# Designing a minibinder for a Flavobacterium nucleotidyltransferase domain

How can a small protein cover an oily patch while satisfying the acidic side chains around it? Nonpolar surface favors burial, but carboxylates give up water reluctantly unless offered a hydrogen bond or a positive charge. This is the problem posed by our site on a nucleotidyltransferase domain-containing protein from Flavobacterium sp.

The target, possibly one domain of the full protein: MYTIKKLHTHIQNFLSELEVNNFVISRVVLFGSYAKGGVHENSDIDLAIWLKNYTDQQQDFLSKISAKFYPINAKFYDANETEEEDPFVGIIEQTGKELPIENIKKTTLWT

The starting 69-residue minibinder: MNLSNLSPMMQEYLRKIADGLERGKYESVEVRFPDGSVYVLRSAEDIEALANDPIFIYSHNHYIKIRLR

Co-folded model of the target and the binder:
Amino acid sequence: MYTIKKLHTHIQNFLSELEVNNFVISRVVLFGSYAKGGVHENSDIDLAIWLKNYTDQQQDFLSKISAKFYPINAKFYDANETEEEDPFVGIIEQTGKELPIENIKKTTLWT
Amino acid sequence: MNLSNLSPMMQEYLRKIADGLERGKYESVEVRFPDGSVYVLRSAEDIEALANDPIFIYSHNHYIKIRLR
Repeated sequence: MYTIKKLHTHIQNFLSELEVNNFVISRVVLFGSYAKGGVHENSDIDLAIWLKNYTDQQQDFLSKISAKFYPINAKFYDANETEEEDPFVGIIEQTGKELPIENIKKTTLWT
Repeated sequence: MNLSNLSPMMQEYLRKIADGLERGKYESVEVRFPDGSVYVLRSAEDIEALANDPIFIYSHNHYIKIRLR
């Protein structure tokens, strides 16, 4: 289980890795137990990530990147994707916390 | 449909997918795993089978790919 500071650092490292691989991040939402409570020792860090340069061909590559950042469990969307295309977007928007992406290159803690 | 082995969030998601399949909204629904495995969901029966499969229940970093009709 991650402390708030370790959580944010691990997320920042993951998002930085996406940018190193030339992905353009437009939106990030933290959801699941770290957003709603009920965190336990084996809880995943659930992230939804919208990418401006997303294509379907990249999903397998993105999954491989995500696997290097255990226990992050990431879902990726095209920047314009809404709950119409994938109903999980609506569920995430009801329960999640949007993270400020301007802080990807900073050590500022999110509040 | 028995989804009780899954979190409430995943149960809600799969019920919405089942509704979309029944209404003919989706051209395809695939569950993709990091090892490259792909499972196609065509019906509520396929969803229930997946929801009771330990490979899915304990999966990390799988994703569901939906293509609209």

The binder's first helix lies against target F31, P87, F88 and I91, while its strands meet target D56, Q59, D60, E85 and D86. All structures and effects on binding here are computed, not measured, and may be mistaken. Each mutant is compared with the reference, the best design so far. Residues are the binder's unless marked as the target's.

1. What does Y13→H/N61→V/I64→V do to the starting design? Predicted affinity falls sharply. In the first helix, Y13 hydrogen-bonds to target D86 and rests on P87 and F88 beside it, while loop residue N61 bonds to the target backbone. Histidine's shorter reach and valine's lack of an amide may break these links, but the mutant cannot be placed reliably.

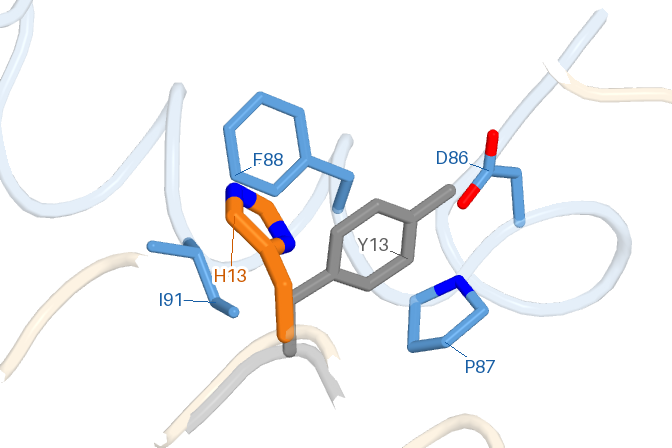
Y13→H overlaid on the reference pose near target D86, P87, F88 and I91, with the old side chain gray, the new orange and target residues blue. Throughout, dashed lines are the polar contacts of just the one model drawn; the text counts only contacts that most of the models share.

2. How does Y13→F/K16→T/Y63→L fare? It is predicted to be very damaging, and no dependable complex emerges. Phenylalanine lacks a hydroxyl for target D86, threonine is shorter than the lysine covering target P87 and I91, and leucine cannot reproduce Y63's hydrogen bond to target D60. Any of these could matter.

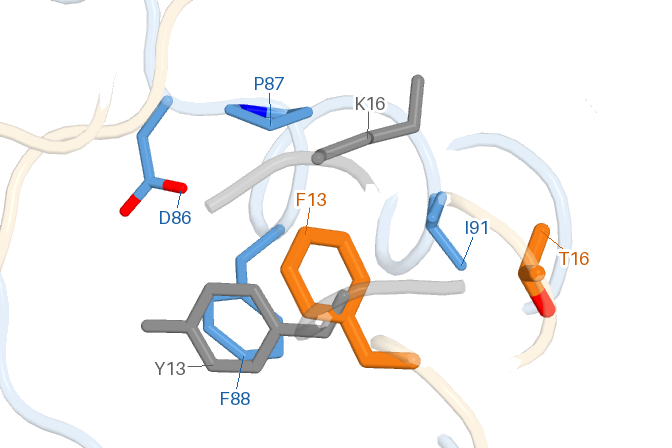
Y13→F/K16→T beside target D86, P87, F88 and I91.

3. What follows from Y13→K/H60→V/K65→H? Predicted affinity drops steeply, leaving the binding geometry uncertain. Lysine might pair with target D86, but has no ring to lay on the nonpolar patch. H60's hydrogen bond to target D44 and K65's salt bridge to target D56 are probably lost too.

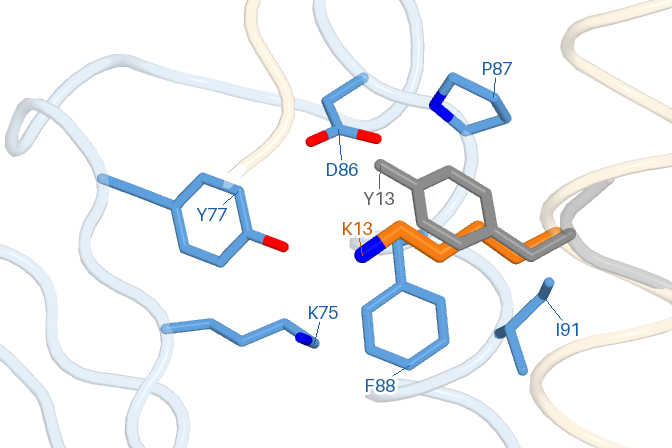
Y13→K overlaid on the reference pose, with target residues including D86, P87 and F88.

4. Does K25→G/A44→P/I66→T help or hurt? The model predicts heavy damage, with the binder docked differently. Glycine removes the loop's salt bridge to target E84, and position 66, in the third strand, leaves target D86 to graze target I4. Position 44 has no lasting contact either way, though proline could disturb the second helix.

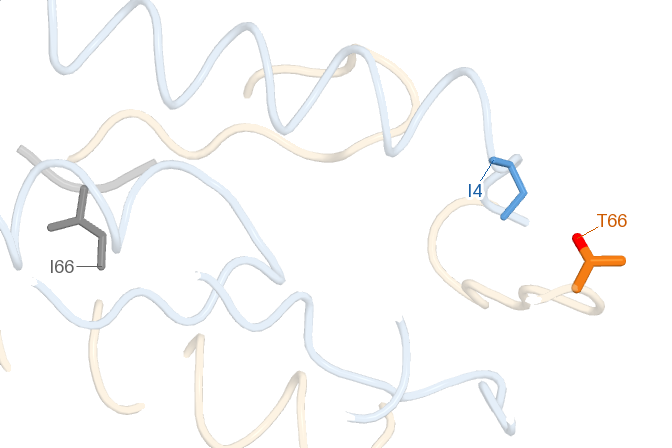
I66→T near target I4, with the old binder overlaid on the new pose.

5. What is the effect of E12→H/K25→R/N61→D? Predicted affinity falls a long way, and the modelled arrangement is unreliable. Arginine keeps the charge that pairs with target E84, but aspartate brings negative charge to where N61 bonds with the backbone of target I72 and A74. Histidine may also fit target I91 less well than E12 does.

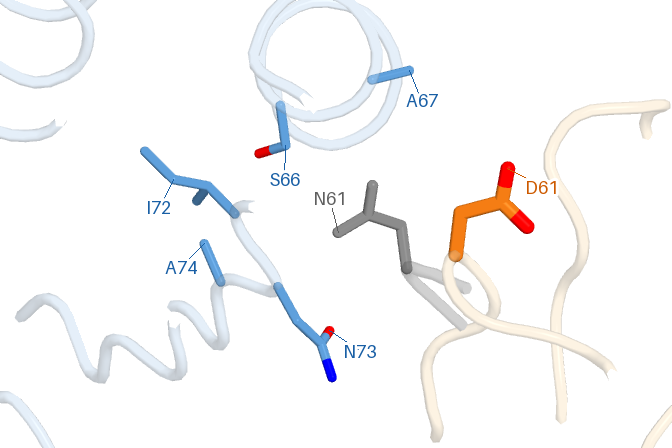
N61→D with target S66, A67, I72, N73 and A74.

6. How does I17→A/S37→R/H62→Y compare? Predicted affinity rises, and this mutant becomes the reference. I17 only brushes target P87, H62 only brushes target N73 and K75, and none of the replacements holds a contact. Elsewhere, Y26 settles against target P87 and I64 gains a backbone hydrogen bond with target K75. The benefit may therefore be indirect, and no single mutation can claim it.

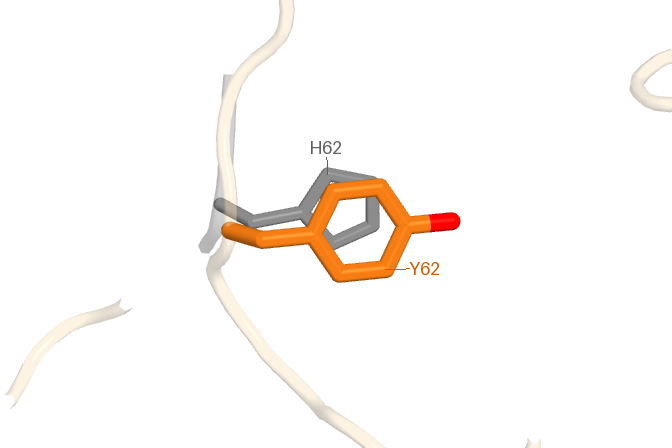
H62→Y, with no target residue near enough to draw.

7. What happens with K16→I/Y26→E/K65→H? The combination is predicted to be severely damaging and yields no trustworthy placement. A carboxylate replaces the loop's ring on target P87, plausibly a poor match for an acidic neighborhood. Mostly neutral histidine is also unlikely to sustain K65's salt bridges, which in this reference reach target D56 and E81.

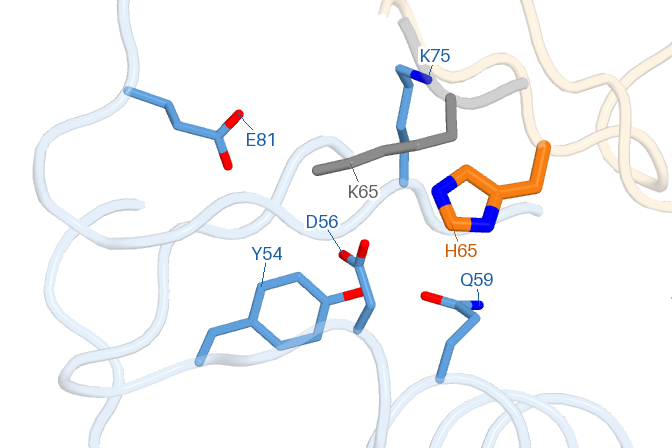
K65→H overlaid on the reference pose, with target residues including D56, Q59 and E81.

8. Where does Y26→F/N61→Q/Y63→I lead? Predicted affinity falls markedly. F26 stays on target P87, Q61 bonds to the backbone of target A67 and I72, and position 63 moves from target Q59 to target L62, S63 and F76. Meanwhile I66 loses target P87, so the new contacts may come at the expense of the third strand's fit.

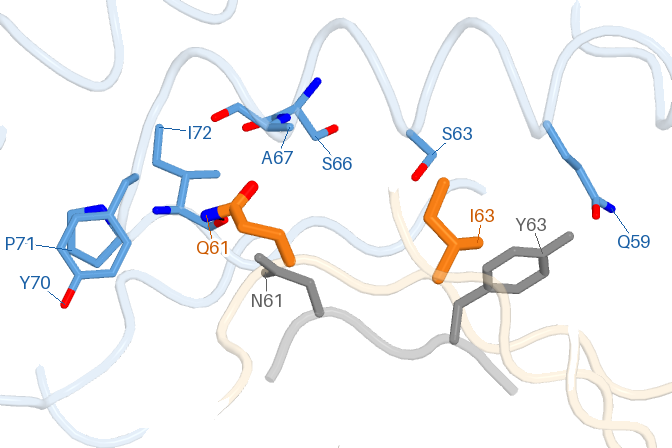
Y63→I/N61→Q with target residues including Q59, S63, A67 and I72.

9. What does A17→L/I55→M/Y63→F bring? It is predicted to be advantageous, and all three mutations pass into the new reference. Leucine reaches target P87 where alanine does not, plausibly burying more nonpolar surface. F63 keeps a ring against target Q59, and M55, in the third helix, makes no lasting contact. R32 gains a hydrogen bond to target Q59, although I64's bond with target K75 and R67's salt bridge to target D56 disappear. The individual contributions remain unresolved.

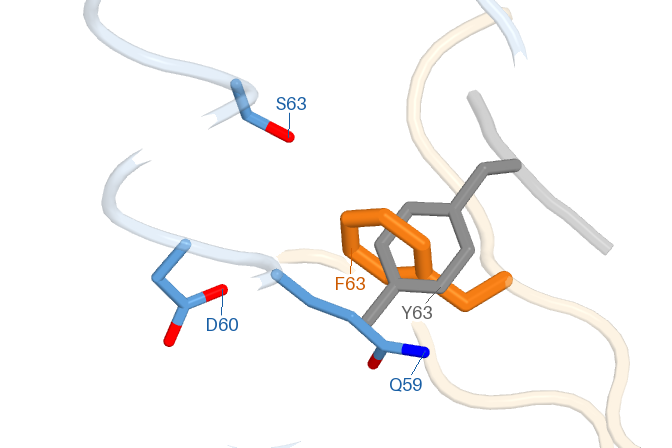
Y63→F beside target Q59, D60 and S63.

10. How does the design respond to E12→A/Y26→V/F63→M? Predicted affinity plunges, and no convincing complex forms in the model. The original side chains lie against target I91, P87 and Q59, respectively. Shortening two and exchanging the third's flat ring for a flexible chain probably loosens the packing.

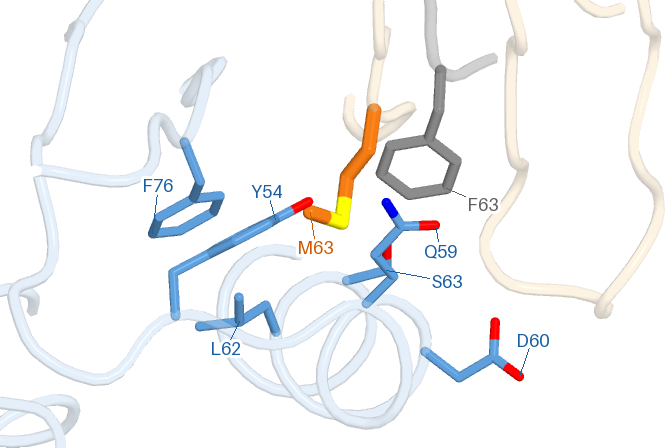
F63→M with target residues including Q59, L62, S63 and F76.

11. What comes of K25→E/F63→Y/I66→T? These mutations are predicted to be highly damaging. Reversing the charge at 25 removes the salt bridge to target E84, while Y26 loses target P87 and R32 its bond to target Q59. Y63 hydrogen-bonds to target Y54 and D56, and T66 to the backbone of target E85, but these additions apparently cannot compensate.

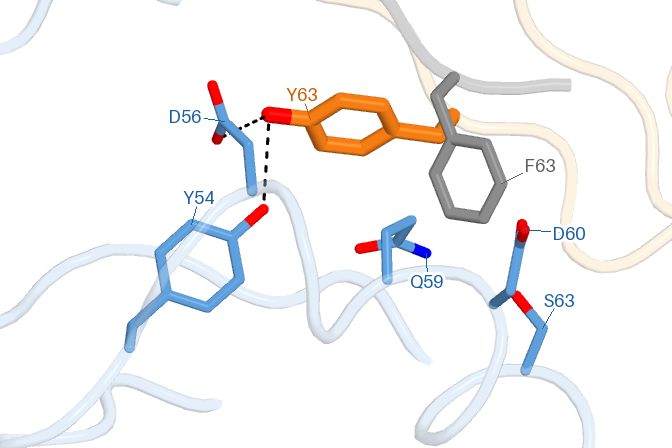
F63→Y with target residues including Y54, D56 and Q59.

12. Which way does M9→F/L17→M/K65→N move the prediction? Computed affinity falls substantially. In the first helix, F9 keeps methionine's contacts with target F31 and F88 and adds target I91 and I92. However, M17 loses hold of target P87, and N65 trades the salt bridge with target D56 for a hydrogen bond to target Q59. Those losses may mask any benefit from the ring.

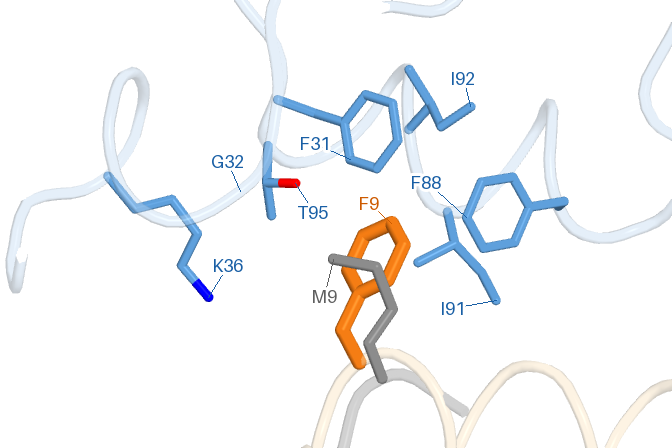
M9→F with target residues including F31, F88, I91 and I92.

13. What about E12→P/L17→E/K25→N? Severe damage is predicted, with no reliable docking. Proline may distort the first helix, glutamate puts a charge where leucine covers target P87, and asparagine cannot form a salt bridge with target E84.

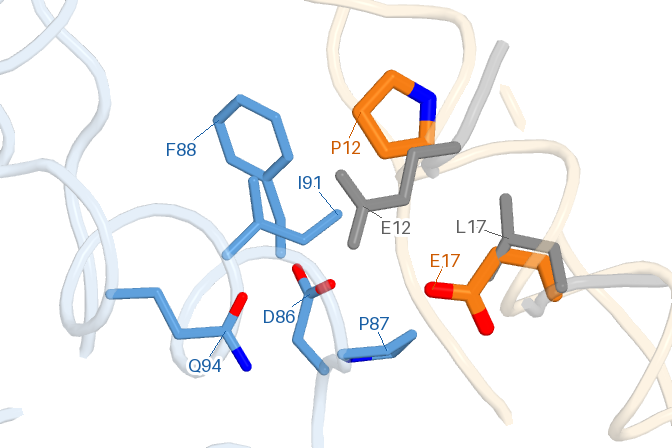
E12→P/L17→E overlaid on the reference pose, with target residues including P87, F88 and I91.

14. How does L17→I/K65→R/I66→T perform? Predicted affinity falls sharply. Arginine preserves the salt bridge to target D56, but I17 only skims target P87. T66 exchanges packing on target D86 and P87 for a bond to the backbone of target E85, and R32 loses its bond to target Q59. Poorer coverage of the proline is a plausible cause.

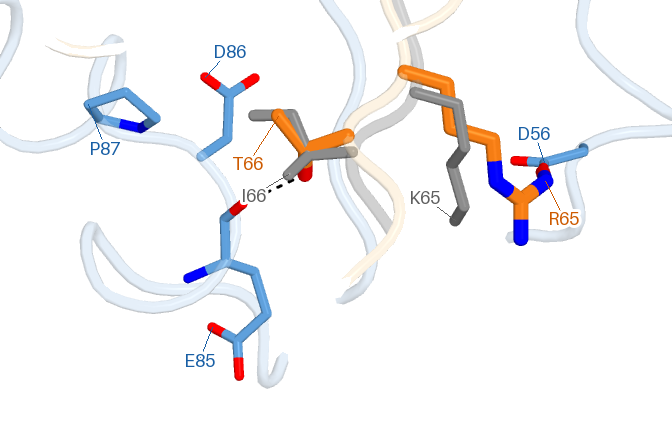
I66→T/K65→R beside target D56, E85, D86 and P87.

15. What results from K25→V/Y26→L/R32→S? The set is predicted to be strongly damaging, and the binder's position becomes uncertain. Neither valine nor serine can replace the salt bridges from K25 to target E84 and from first-strand R32 to target D60. Leucine may also cover target P87 less well than tyrosine.

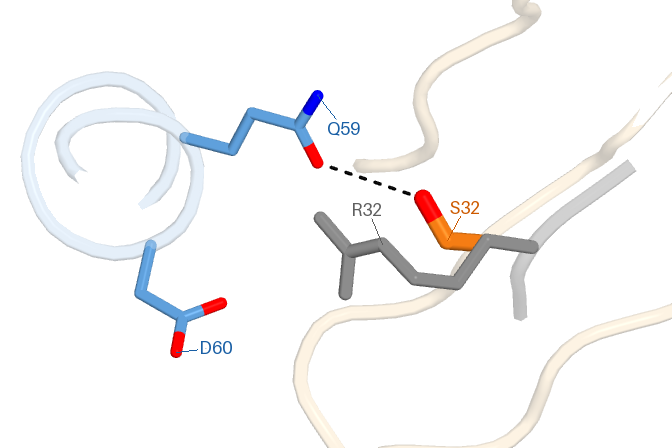
R32→S beside target Q59 and D60.

16. Is E12→R/R32→S/L68→Y a gain or a loss? Predicted affinity falls greatly. R12 retains target I91 and bonds to target Q94, while Y68 lies against target E84 and bonds to the backbone of target E85, leucine's former partner. Yet serine gives up R32's links to target Q59 and D60, the binder shifts, and L17 leaves target P87. These losses seem to outweigh the additions.

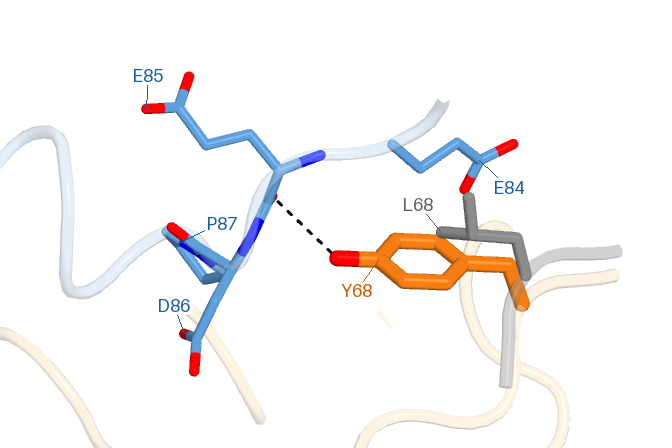
L68→Y beside target E84, E85, D86 and P87.

17. How does E12→K/Y13→H/F63→H turn out? It is predicted to be very damaging. Smaller, more polar histidines replace the rings on target P87, F88 and Q59, which could loosen both helix and strand. Without a credible structure, that explanation remains tentative.

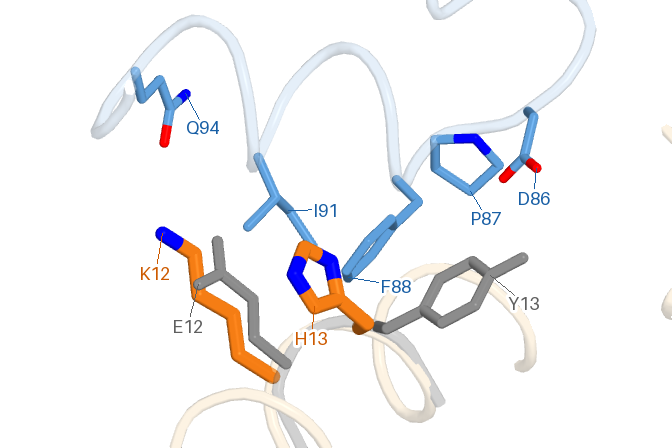
Y13→H/E12→K overlaid on the reference pose near target D86, P87, F88, I91 and Q94.

The best design overall is mutant 9, which differs from the start by I17→L/S37→R/I55→M/H62→Y/Y63→F.

Its sequence: MNLSNLSPMMQEYLRKLADGLERGKYESVEVRFPDGRVYVLRSAEDIEALANDPMFIYSHNYFIKIRLR

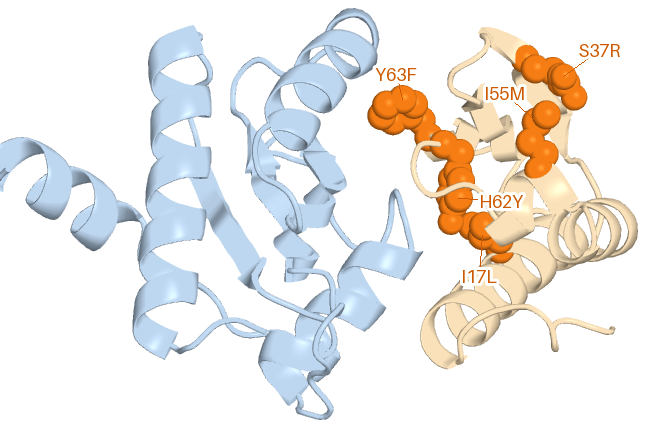
The final complex, with the target pale blue, the binder pale orange and side chains that differ from the start as orange spheres.

The predictions favor a binder that covers the target's nonpolar patch, especially its P87. Y13, K16, L17, Y26 and I66 surround that proline with rings and hydrocarbon chains, and Y13 also hydrogen-bonds to target D86. Nonpolar M9 covers target F31 and F88, the long side chains of E12 and K16 meet target I91, F63 lays a ring on target Q59, and L68 rests against target E85.

Around the patch, they favor positive partners for the acids: K25 for target E84, R32 for target D60 and K65 for target D56. Because the mutations come in groups, each preference is an inference. Taken together, the predictions argue against removing those charges, replacing the rings at 13, 26 and 63 with smaller or charged side chains, or trading packing at 17 and 66 for polarity, even when new hydrogen bonds appear.